Student: The target is a DUF2188 domain-containing protein from Xanthobacter: MQKTEQRAFAAVWTGGKRDVIVAGTVRGLASEARAAAAAYWSGGWPEAKRRGWRIRPVLIRVEDETQETGHDR

The starting nanobody, numbered sequentially along its chain, is: QVQLQESGGGLVQAGGSLRLSCAASGIISGFNIMAWYRQTPGKQRERIAIIFPEGQTDYVDSVKGRFTISRDDAKNTMYLQMNSLIPEDTAVYYCNLELLGPGSGGPFWGRGTQVTVSS

In silico complex, binder last:
């Protein structure tokens, strides 16, 4: 059960060995995430997309304190 | 926590060359974006070159063909080779690093190194 989870958008770098979220692009709206991603490239969003960047919905979850503490069994 | 330290700045005559280095230390994954910015007094800091994980690069038009960004992941060091320098390249140069992935920190900044190009 995800009690503290919010939807957002980010650029995801696809086409390599694995997909990677570009954390600096996380925004509440897809258009805002796209604008943030475009700023990484002098050719703007068209260049970012050509390089394998895609805007994707993402989930932001608030984690409990460190899971390694073993506080609860 | 990532720490960045620039070196290689200084005074050079127009037409000359300099090579800047940025050594990164701390917890650094192989998935990061590094960049060079520069700033002149009274103006906003601008990104002039950027290098991505698999070696892709991008430059602003004013430095294309003259500056080359590179990285040595084994040494956690980024470089900026600056050729055909002109007085308009005079600025404080900052290195920048952004860790990729969920919950990654950054951006992180170096303290800057002065480059002065005399005519």
């Amino acid at each position: 059960m995800q009690k503290t989870e919010q939807r957002a958008f980010a650029a995801v770098w696809t086409g390599g060995k694995r997909d990677v979220i570009v954390a600096g692009t996380v925004r509440g709206l897809a258009s805002e995430a796209r604008a943030a991603a475009a700023a990484y490239w002098s050719g703007g969003w068209p260049e970012a997309k050509r390089r394998g960047w895609r805007i994707r919905p993402v989930l932001i979850r608030v984690e409990d304190e460190t899971q390694e503490t073993g506080h609860d069994r | 926590q990532v720490q960045l330290q620039e070196s290689g700045g200084g005074l050079v005559q127009a037409g000359g060359s300099l090579r800047l280095s940025c050594a990164a230390s701390g917890i650094i994954s192989g998935f990061n974006i590094m960049a060079w910015y520069r700033q002149t007094p009274g103006k906003q800091r601008e990104r002039i070159a950027i290098i991505f994980p698999e070696g892709q690069t991008d430059y602003v038009d004013s430095v294309k063909g003259r500056f080359t960004i590179s990285r040595d992941d084994a040494k956690n060091t980024m470089y900026l080779q600056m050729n055909s320098l002109i007085p308009e390249d005079t600025a404080v140069y900052y290195c920048n690093l952004e860790l990729l992935g969920p919950g990654s920190g950054g951006p992180f900044w170096g303290r800057g190194t002065q480059v002065t190009v005399s005519s």

All structures here, and all verdicts on whether binding rises, falls or holds steady, are computed rather than measured.

What happens when the binder's proline 53, in CDR2, is changed to threonine?

Tutor: Predicted binding is about the same. Neither version settles into a reliable position on the target, so there are no contacts to compare. The starting design remains the running best.

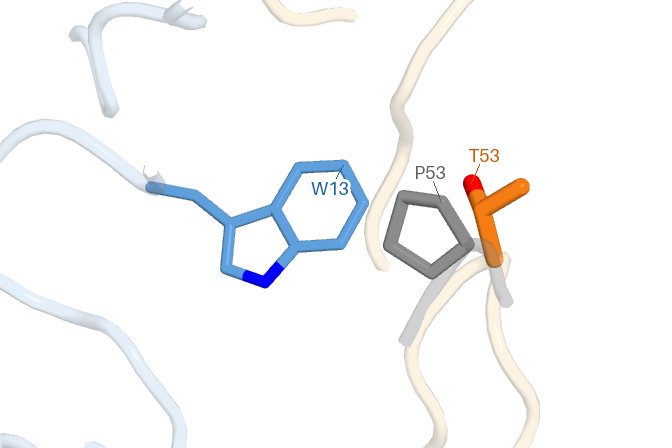
Proline 53 to threonine near target Trp13, with the old side chain gray, the new one orange and the target blue. Dashes in these pictures mark polar contacts in a single prediction; the text counts only contacts that most of the models share.

Student: And proline 53 to threonine together with glycine 55 to aspartate?

Tutor: That is predicted to strengthen binding, and it becomes the running best. The binder now takes up a defined position, with Thr53 against the target's Trp13. Asp55 has no lasting contact, yet threonine alone was not enough. Aspartate may help shape CDR2, although we cannot tell whether it needs the threonine.

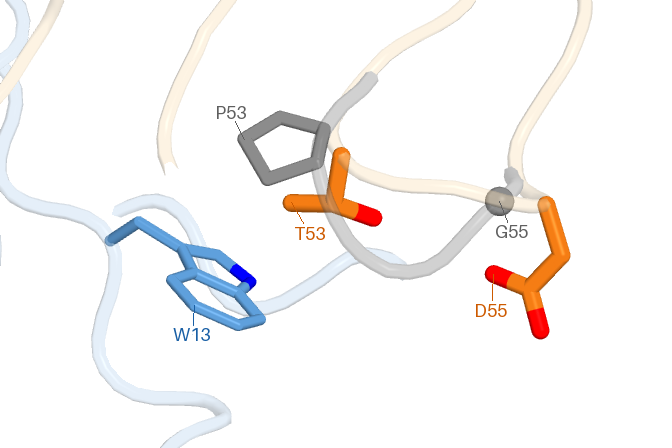
Proline 53 to threonine and glycine 55 to aspartate, with target Trp13.

Student: In CDR1, what about phenylalanine 31 to isoleucine with isoleucine 33 to valine?

Tutor: The pair is predicted to weaken binding and is dropped. Phe31 lies against the target's Trp13 and Val20, whereas isoleucine reaches only Val20. Ile33 meets the target's Tyr40 and Trp53, and the shorter valine holds neither. The binder's Ile50 also loses Tyr40, though its Phe52 gains that residue and its Gln56 gains Trp13. Lost hydrophobic contact is a plausible cause, but either mutation could be responsible.

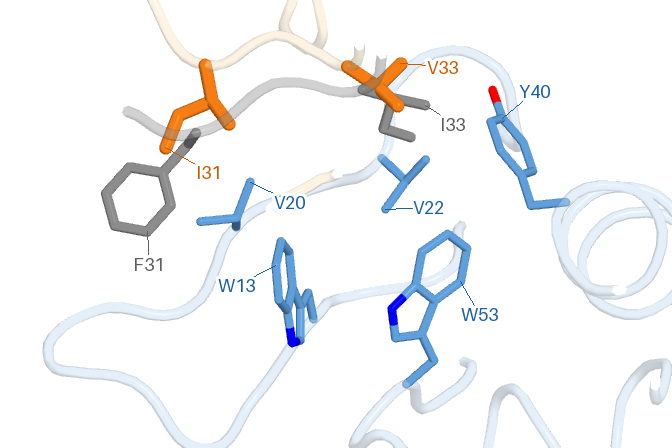
Phenylalanine 31 to isoleucine and isoleucine 33 to valine, with target Trp13, Val20, Tyr40 and Trp53.

Student: How does phenylalanine 31 to leucine fare?

Tutor: It leaves predicted binding essentially unchanged, so the running best keeps Phe31. Leucine covers the same target residues, Trp13 and Val20, which suggests that this spot does not require an aromatic ring.

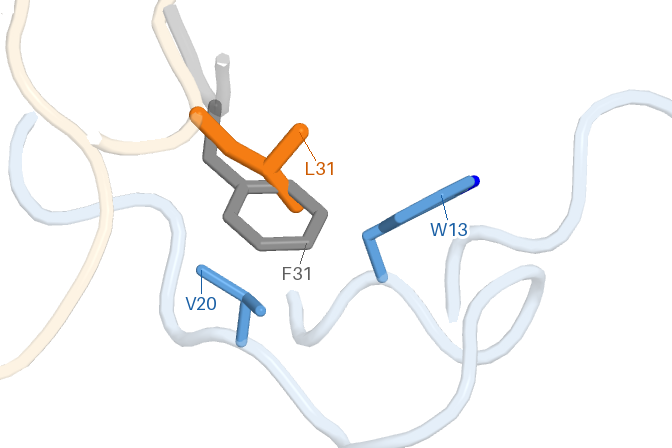
Phenylalanine 31 to leucine, with target Trp13 and Val20.

Student: And phenylalanine 31 to isoleucine by itself?

Tutor: Binding is predicted to hold steady, and Phe31 stays. Isoleucine loses the target's Trp13 and only grazes Val20, so those contacts seem to contribute little. The earlier setback therefore probably comes from shortening Ile33, alone or in combination.

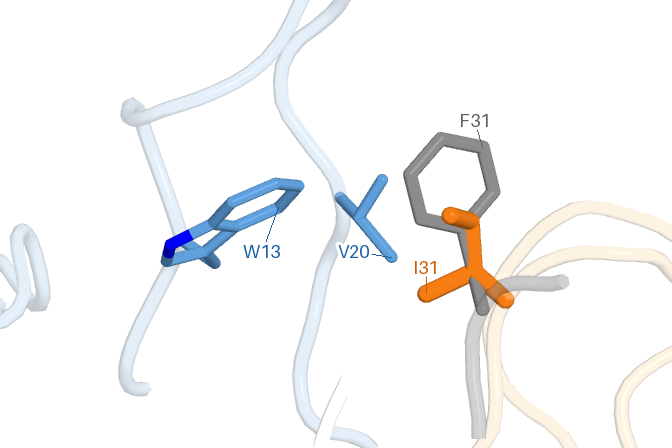
Phenylalanine 31 to isoleucine, with target Trp13 and Val20.

Student: What about aspartate 58 to asparagine in CDR2, with leucine 100 to asparagine in CDR3?

Tutor: Together they are predicted to weaken binding, and they are not kept. In the running best, Asp58 rests against the target's Trp41 and Ser42 and hydrogen bonds to both the side chain and backbone of Ser42, while Leu100 touches Val20 and Val22. The mutant has no dependable placement at all. Asparagine removes a negative charge near the target's Glu47, which might seem helpful, but any such relief does not rescue this candidate.

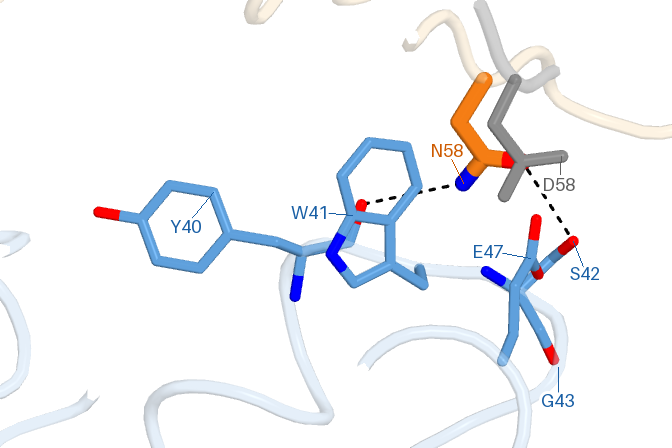
Aspartate 58 to asparagine, with target Trp41, Ser42 and Glu47.

Student: What does leucine 100 to asparagine do alone?

Tutor: This one is predicted to strengthen binding and becomes the running best. Leucine offers only nonpolar contact with the target's Val20 and Val22. Asparagine still touches Val22, and it hydrogen bonds to the backbone of Ile21 and Ala23. Even a hydrophobic stretch has polar backbone groups, and an amide seems well suited to these.

Elsewhere, the binder's framework residue Arg47 gains a hydrogen bond to the backbone of Tyr40. Its Phe52 trades Trp13 for Tyr40, and its Gln56 picks up Trp41 while losing a hydrogen bond to Arg51. The result also implicates Asn58 in the previous candidate, perhaps because a carboxylate accepts hydrogen bonds from Ser42 better than an amide does.

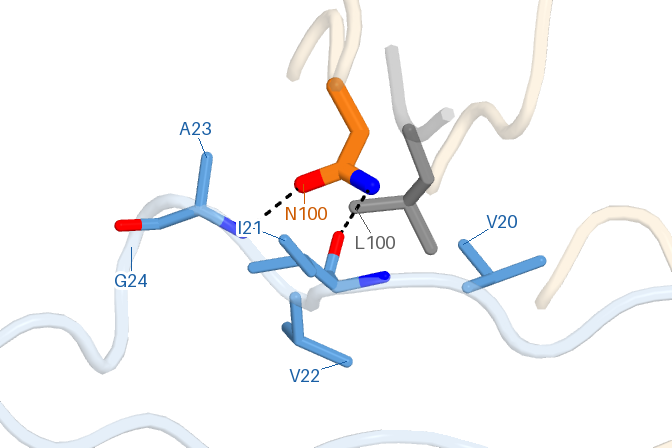
Leucine 100 to asparagine, with target Val20, Ile21, Val22 and Ala23.

Student: Back in CDR2, what comes of threonine 57 to isoleucine?

Tutor: Stronger binding is predicted, so Ile57 joins the running best. Both residues hydrogen bond through their backbone to the target's Arg51, so the direct contact does not explain the gain. The binder's Phe52 does regain Trp13, which suggests that isoleucine may act indirectly, by adjusting how CDR2 sits.

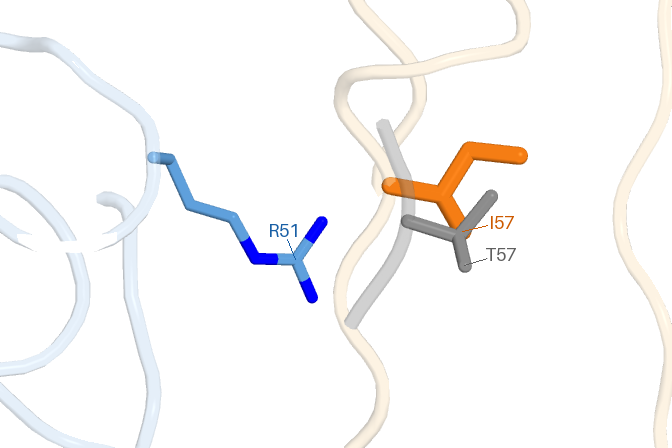
Threonine 57 to isoleucine, with target Arg51.

Student: Suppose phenylalanine 52 goes to valine and glutamate 54 to glycine?

Tutor: That is predicted to weaken binding greatly, and it is discarded. Phe52 nestles among the target's aromatic Trp13, Tyr40, Trp41 and Trp53, while valine merely brushes Trp53. Glu54 has no steady partner, and glycine hardly meets Trp13. The binder's Gln56 and Tyr59 also lose hydrogen bonds to Arg51 and Ser42, though its Asn100 gains contact with Ala23. The missing ring is the natural suspect, but this pair cannot establish that.

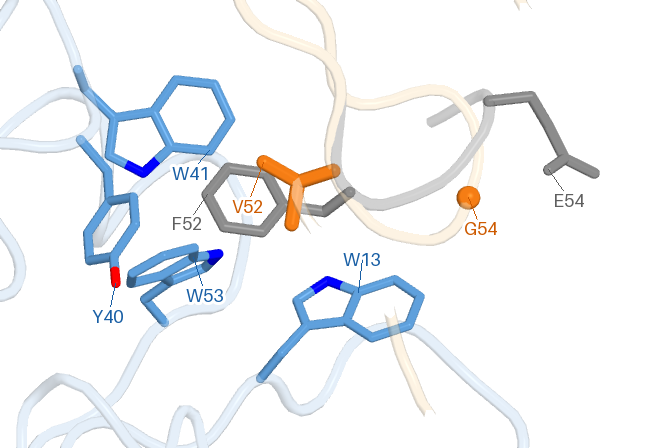
Phenylalanine 52 to valine and glutamate 54 to glycine, with target Trp13, Tyr40, Trp41 and Trp53.

Student: What about isoleucine 50 to tyrosine with phenylalanine 52 to tryptophan?

Tutor: The prediction is much weaker binding, so the running best stands. Ile50 touches the target's Tyr40, and tyrosine adds Trp41. Tryptophan at 52 keeps Trp13 and Trp53 but exchanges Tyr40 and Trp41 for Val20 and Val22. The binder's Asp58 also settles against Ser42. Contacts are plentiful, but the enlarged side chains may crowd each other and push the ring at 52 out of place. Their separate effects are unknown.

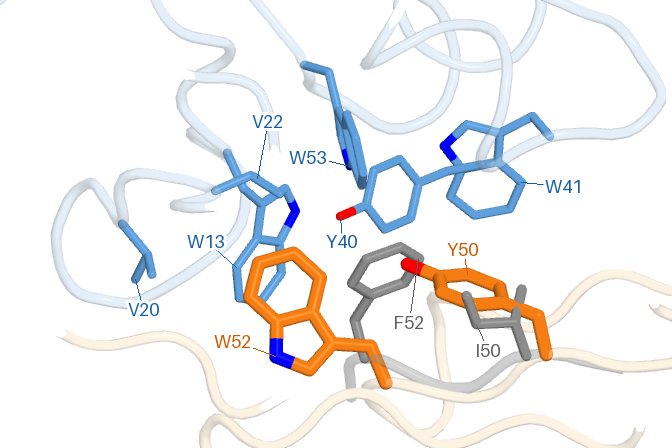
Isoleucine 50 to tyrosine and phenylalanine 52 to tryptophan, with target Trp13, Val20, Val22, Tyr40, Trp41 and Trp53.

Student: And glycine 30 to aspartate in CDR1, with isoleucine 57 to threonine?

Tutor: These are predicted to weaken binding and are left behind. Position 30 has no steady target contact in either form. Thr57 keeps the backbone hydrogen bond to the target's Arg51, but the binder's Tyr59 loses its own to Ser42. This fits the earlier preference for Ile57, although Asp30 may contribute.

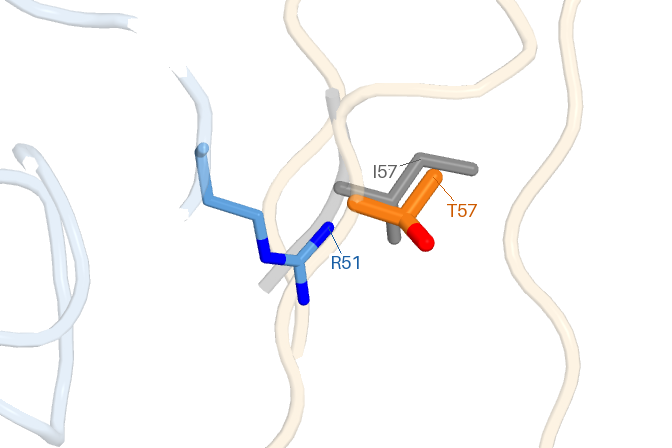
Isoleucine 57 to threonine, with target Arg51.

Student: In CDR3, how about asparagine 100 to leucine with glycine 105 to aspartate?

Tutor: A large loss of binding is predicted, and neither is adopted. Leucine returns to the target's Val20 and Val22 but cannot replace asparagine's hydrogen bonds to Ile21 and Ala23. The binder's Phe52 loses Tyr40, and its Gln56 leaves Trp13 and Trp41 for contact with Arg51. Losing Asn100 probably explains part of this. Position 105 has no regular partner either way, but replacing a flexible glycine could also disturb the loop.

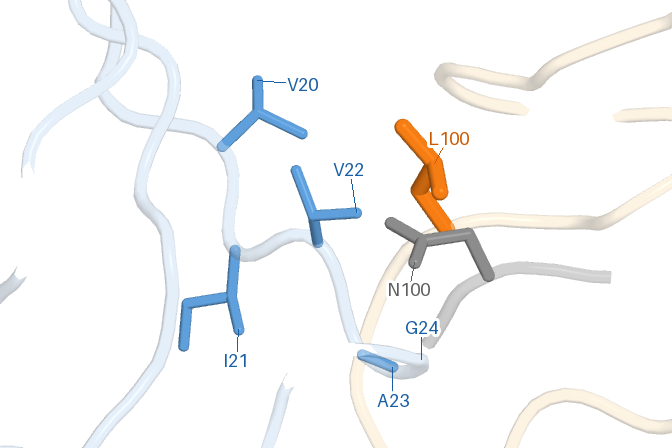
Asparagine 100 to leucine, with target Val20, Ile21, Val22 and Ala23.

Student: What does phenylalanine 52 to valine do with nothing else changed?

Tutor: It is predicted to weaken binding sharply, so Phe52 stays. Of the target's aromatic cluster, valine reaches only Trp41. The hydrogen bonds from the binder's Gln56 to Arg51 and from its Tyr59 to Ser42 vanish again. This mutation is thus sufficient for a large predicted loss without Gly54. The ring appears both to fill the cluster and to keep the rest of CDR2 aligned.

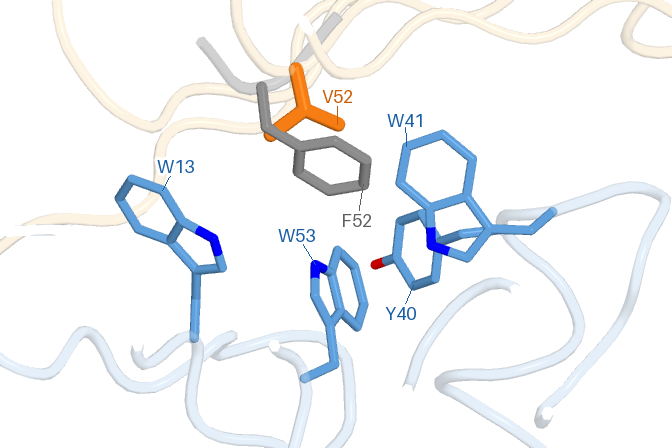
Phenylalanine 52 to valine, with target Trp13, Tyr40, Trp41 and Trp53.

Student: And phenylalanine 52 to proline?

Tutor: Predicted binding is far weaker here too, and the candidate is set aside. Proline retains only the target's Trp41, and the binder's Tyr59 loses its hydrogen bond to Ser42. Like valine, proline is probably too small to span the cluster, and it may also strain the backbone.

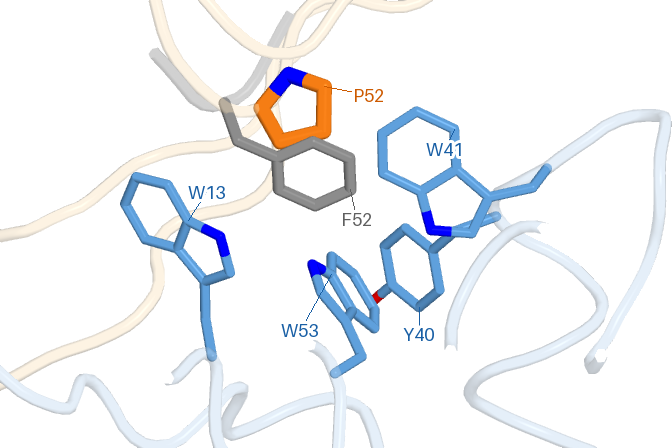
Phenylalanine 52 to proline, with target Trp13, Tyr40, Trp41 and Trp53.

Student: What follows from tyrosine 59 to tryptophan?

Tutor: The mutation is predicted to weaken binding, so Tyr59 remains. Tyrosine hydrogen bonds through its backbone to the target's Ser42, whereas tryptophan makes only glancing contact there. The bulkier ring may shift the backbone, so a side chain can matter even when it does not form the bond itself.

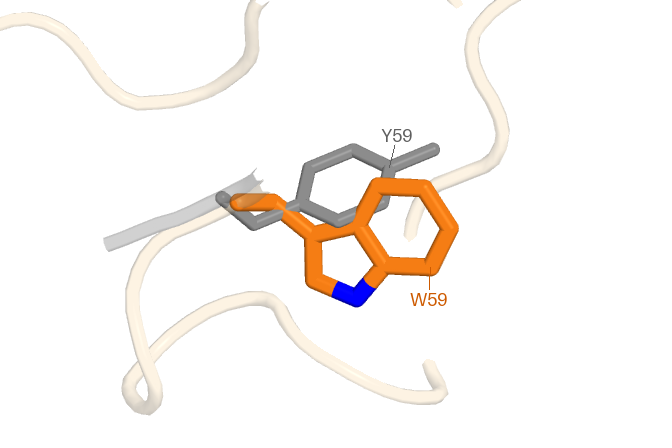
Tyrosine 59 to tryptophan, with no target residue close enough to be drawn.

Student: What about phenylalanine 31 to methionine with isoleucine 50 to aspartate?

Tutor: They are predicted to weaken binding severely and are not carried forward. Phe31 lies against the target's Trp13 and Val20, and Ile50 against Tyr40, but the mutant cannot be placed with confidence. Since position 31 tolerates other hydrophobic residues, the likelier cause is the charge replacing a nonpolar contact at 50, though neither mutation is tested alone.

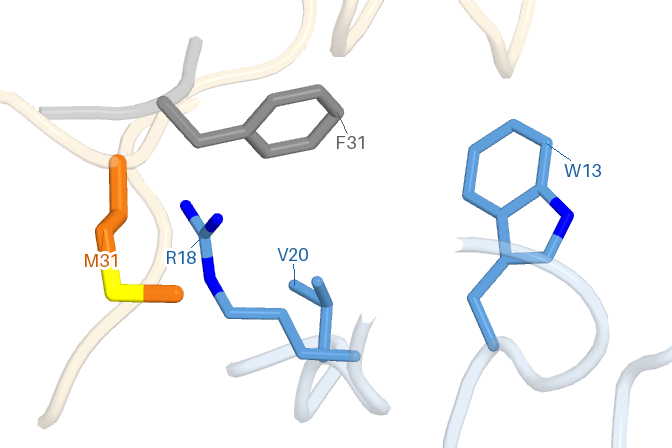
Phenylalanine 31 to methionine, with target Trp13, Arg18 and Val20.

Student: Which design is best overall?

Tutor: The one carrying proline 53 to threonine, glycine 55 to aspartate, threonine 57 to isoleucine and leucine 100 to asparagine: QVQLQESGGGLVQAGGSLRLSCAASGIISGFNIMAWYRQTPGKQRERIAIIFTEDQIDYVDSVKGRFTISRDDAKNTMYLQMNSLIPEDTAVYYCNLELNGPGSGGPFWGRGTQVTVSS

It is predicted to bind far more strongly than the starting design, and its modelled interface is moderately confident.

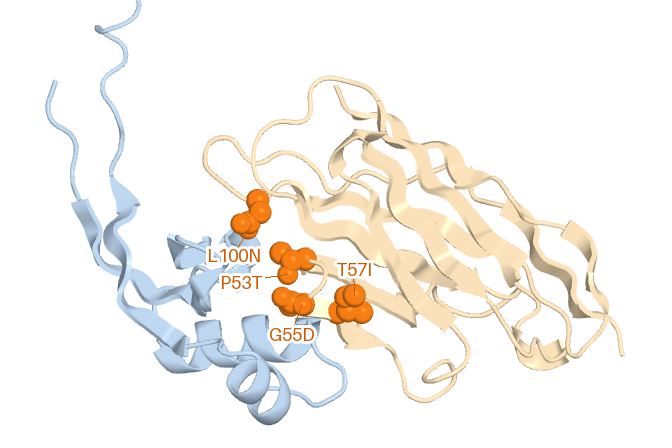
The whole final complex, with the target pale blue, the binder pale orange and side chains that differ from the start as orange spheres.

Student: So what does this target want from a binder?

Tutor: The predictions favor phenylalanine at binder position 52, among the target's Trp13, Tyr40, Trp41 and Trp53. Beside it, they appear to prefer isoleucines at 33 and 50 against Tyr40, which the binder's Arg47 and Glu98 also engage through hydrogen bonds. Position 31 is more forgiving, accepting phenylalanine, leucine or isoleucine.

Around that core, they favor polar partners for the target's backbone: Asn100 for Ile21 and Ala23, Asp58 for Ser42, and Gln56 for Arg51. Ile57 and Tyr59 bond through their own backbones, yet their side chains still matter, and Thr53 with Asp55 seems to help CDR2 settle.

They argue against small residues at 52, tryptophan at 59 and leucine at 100. On the less direct evidence of paired mutations, they also discourage shortening Ile33, neutralizing Asp58, placing a charge at 50, or enlarging 50 and 52 together.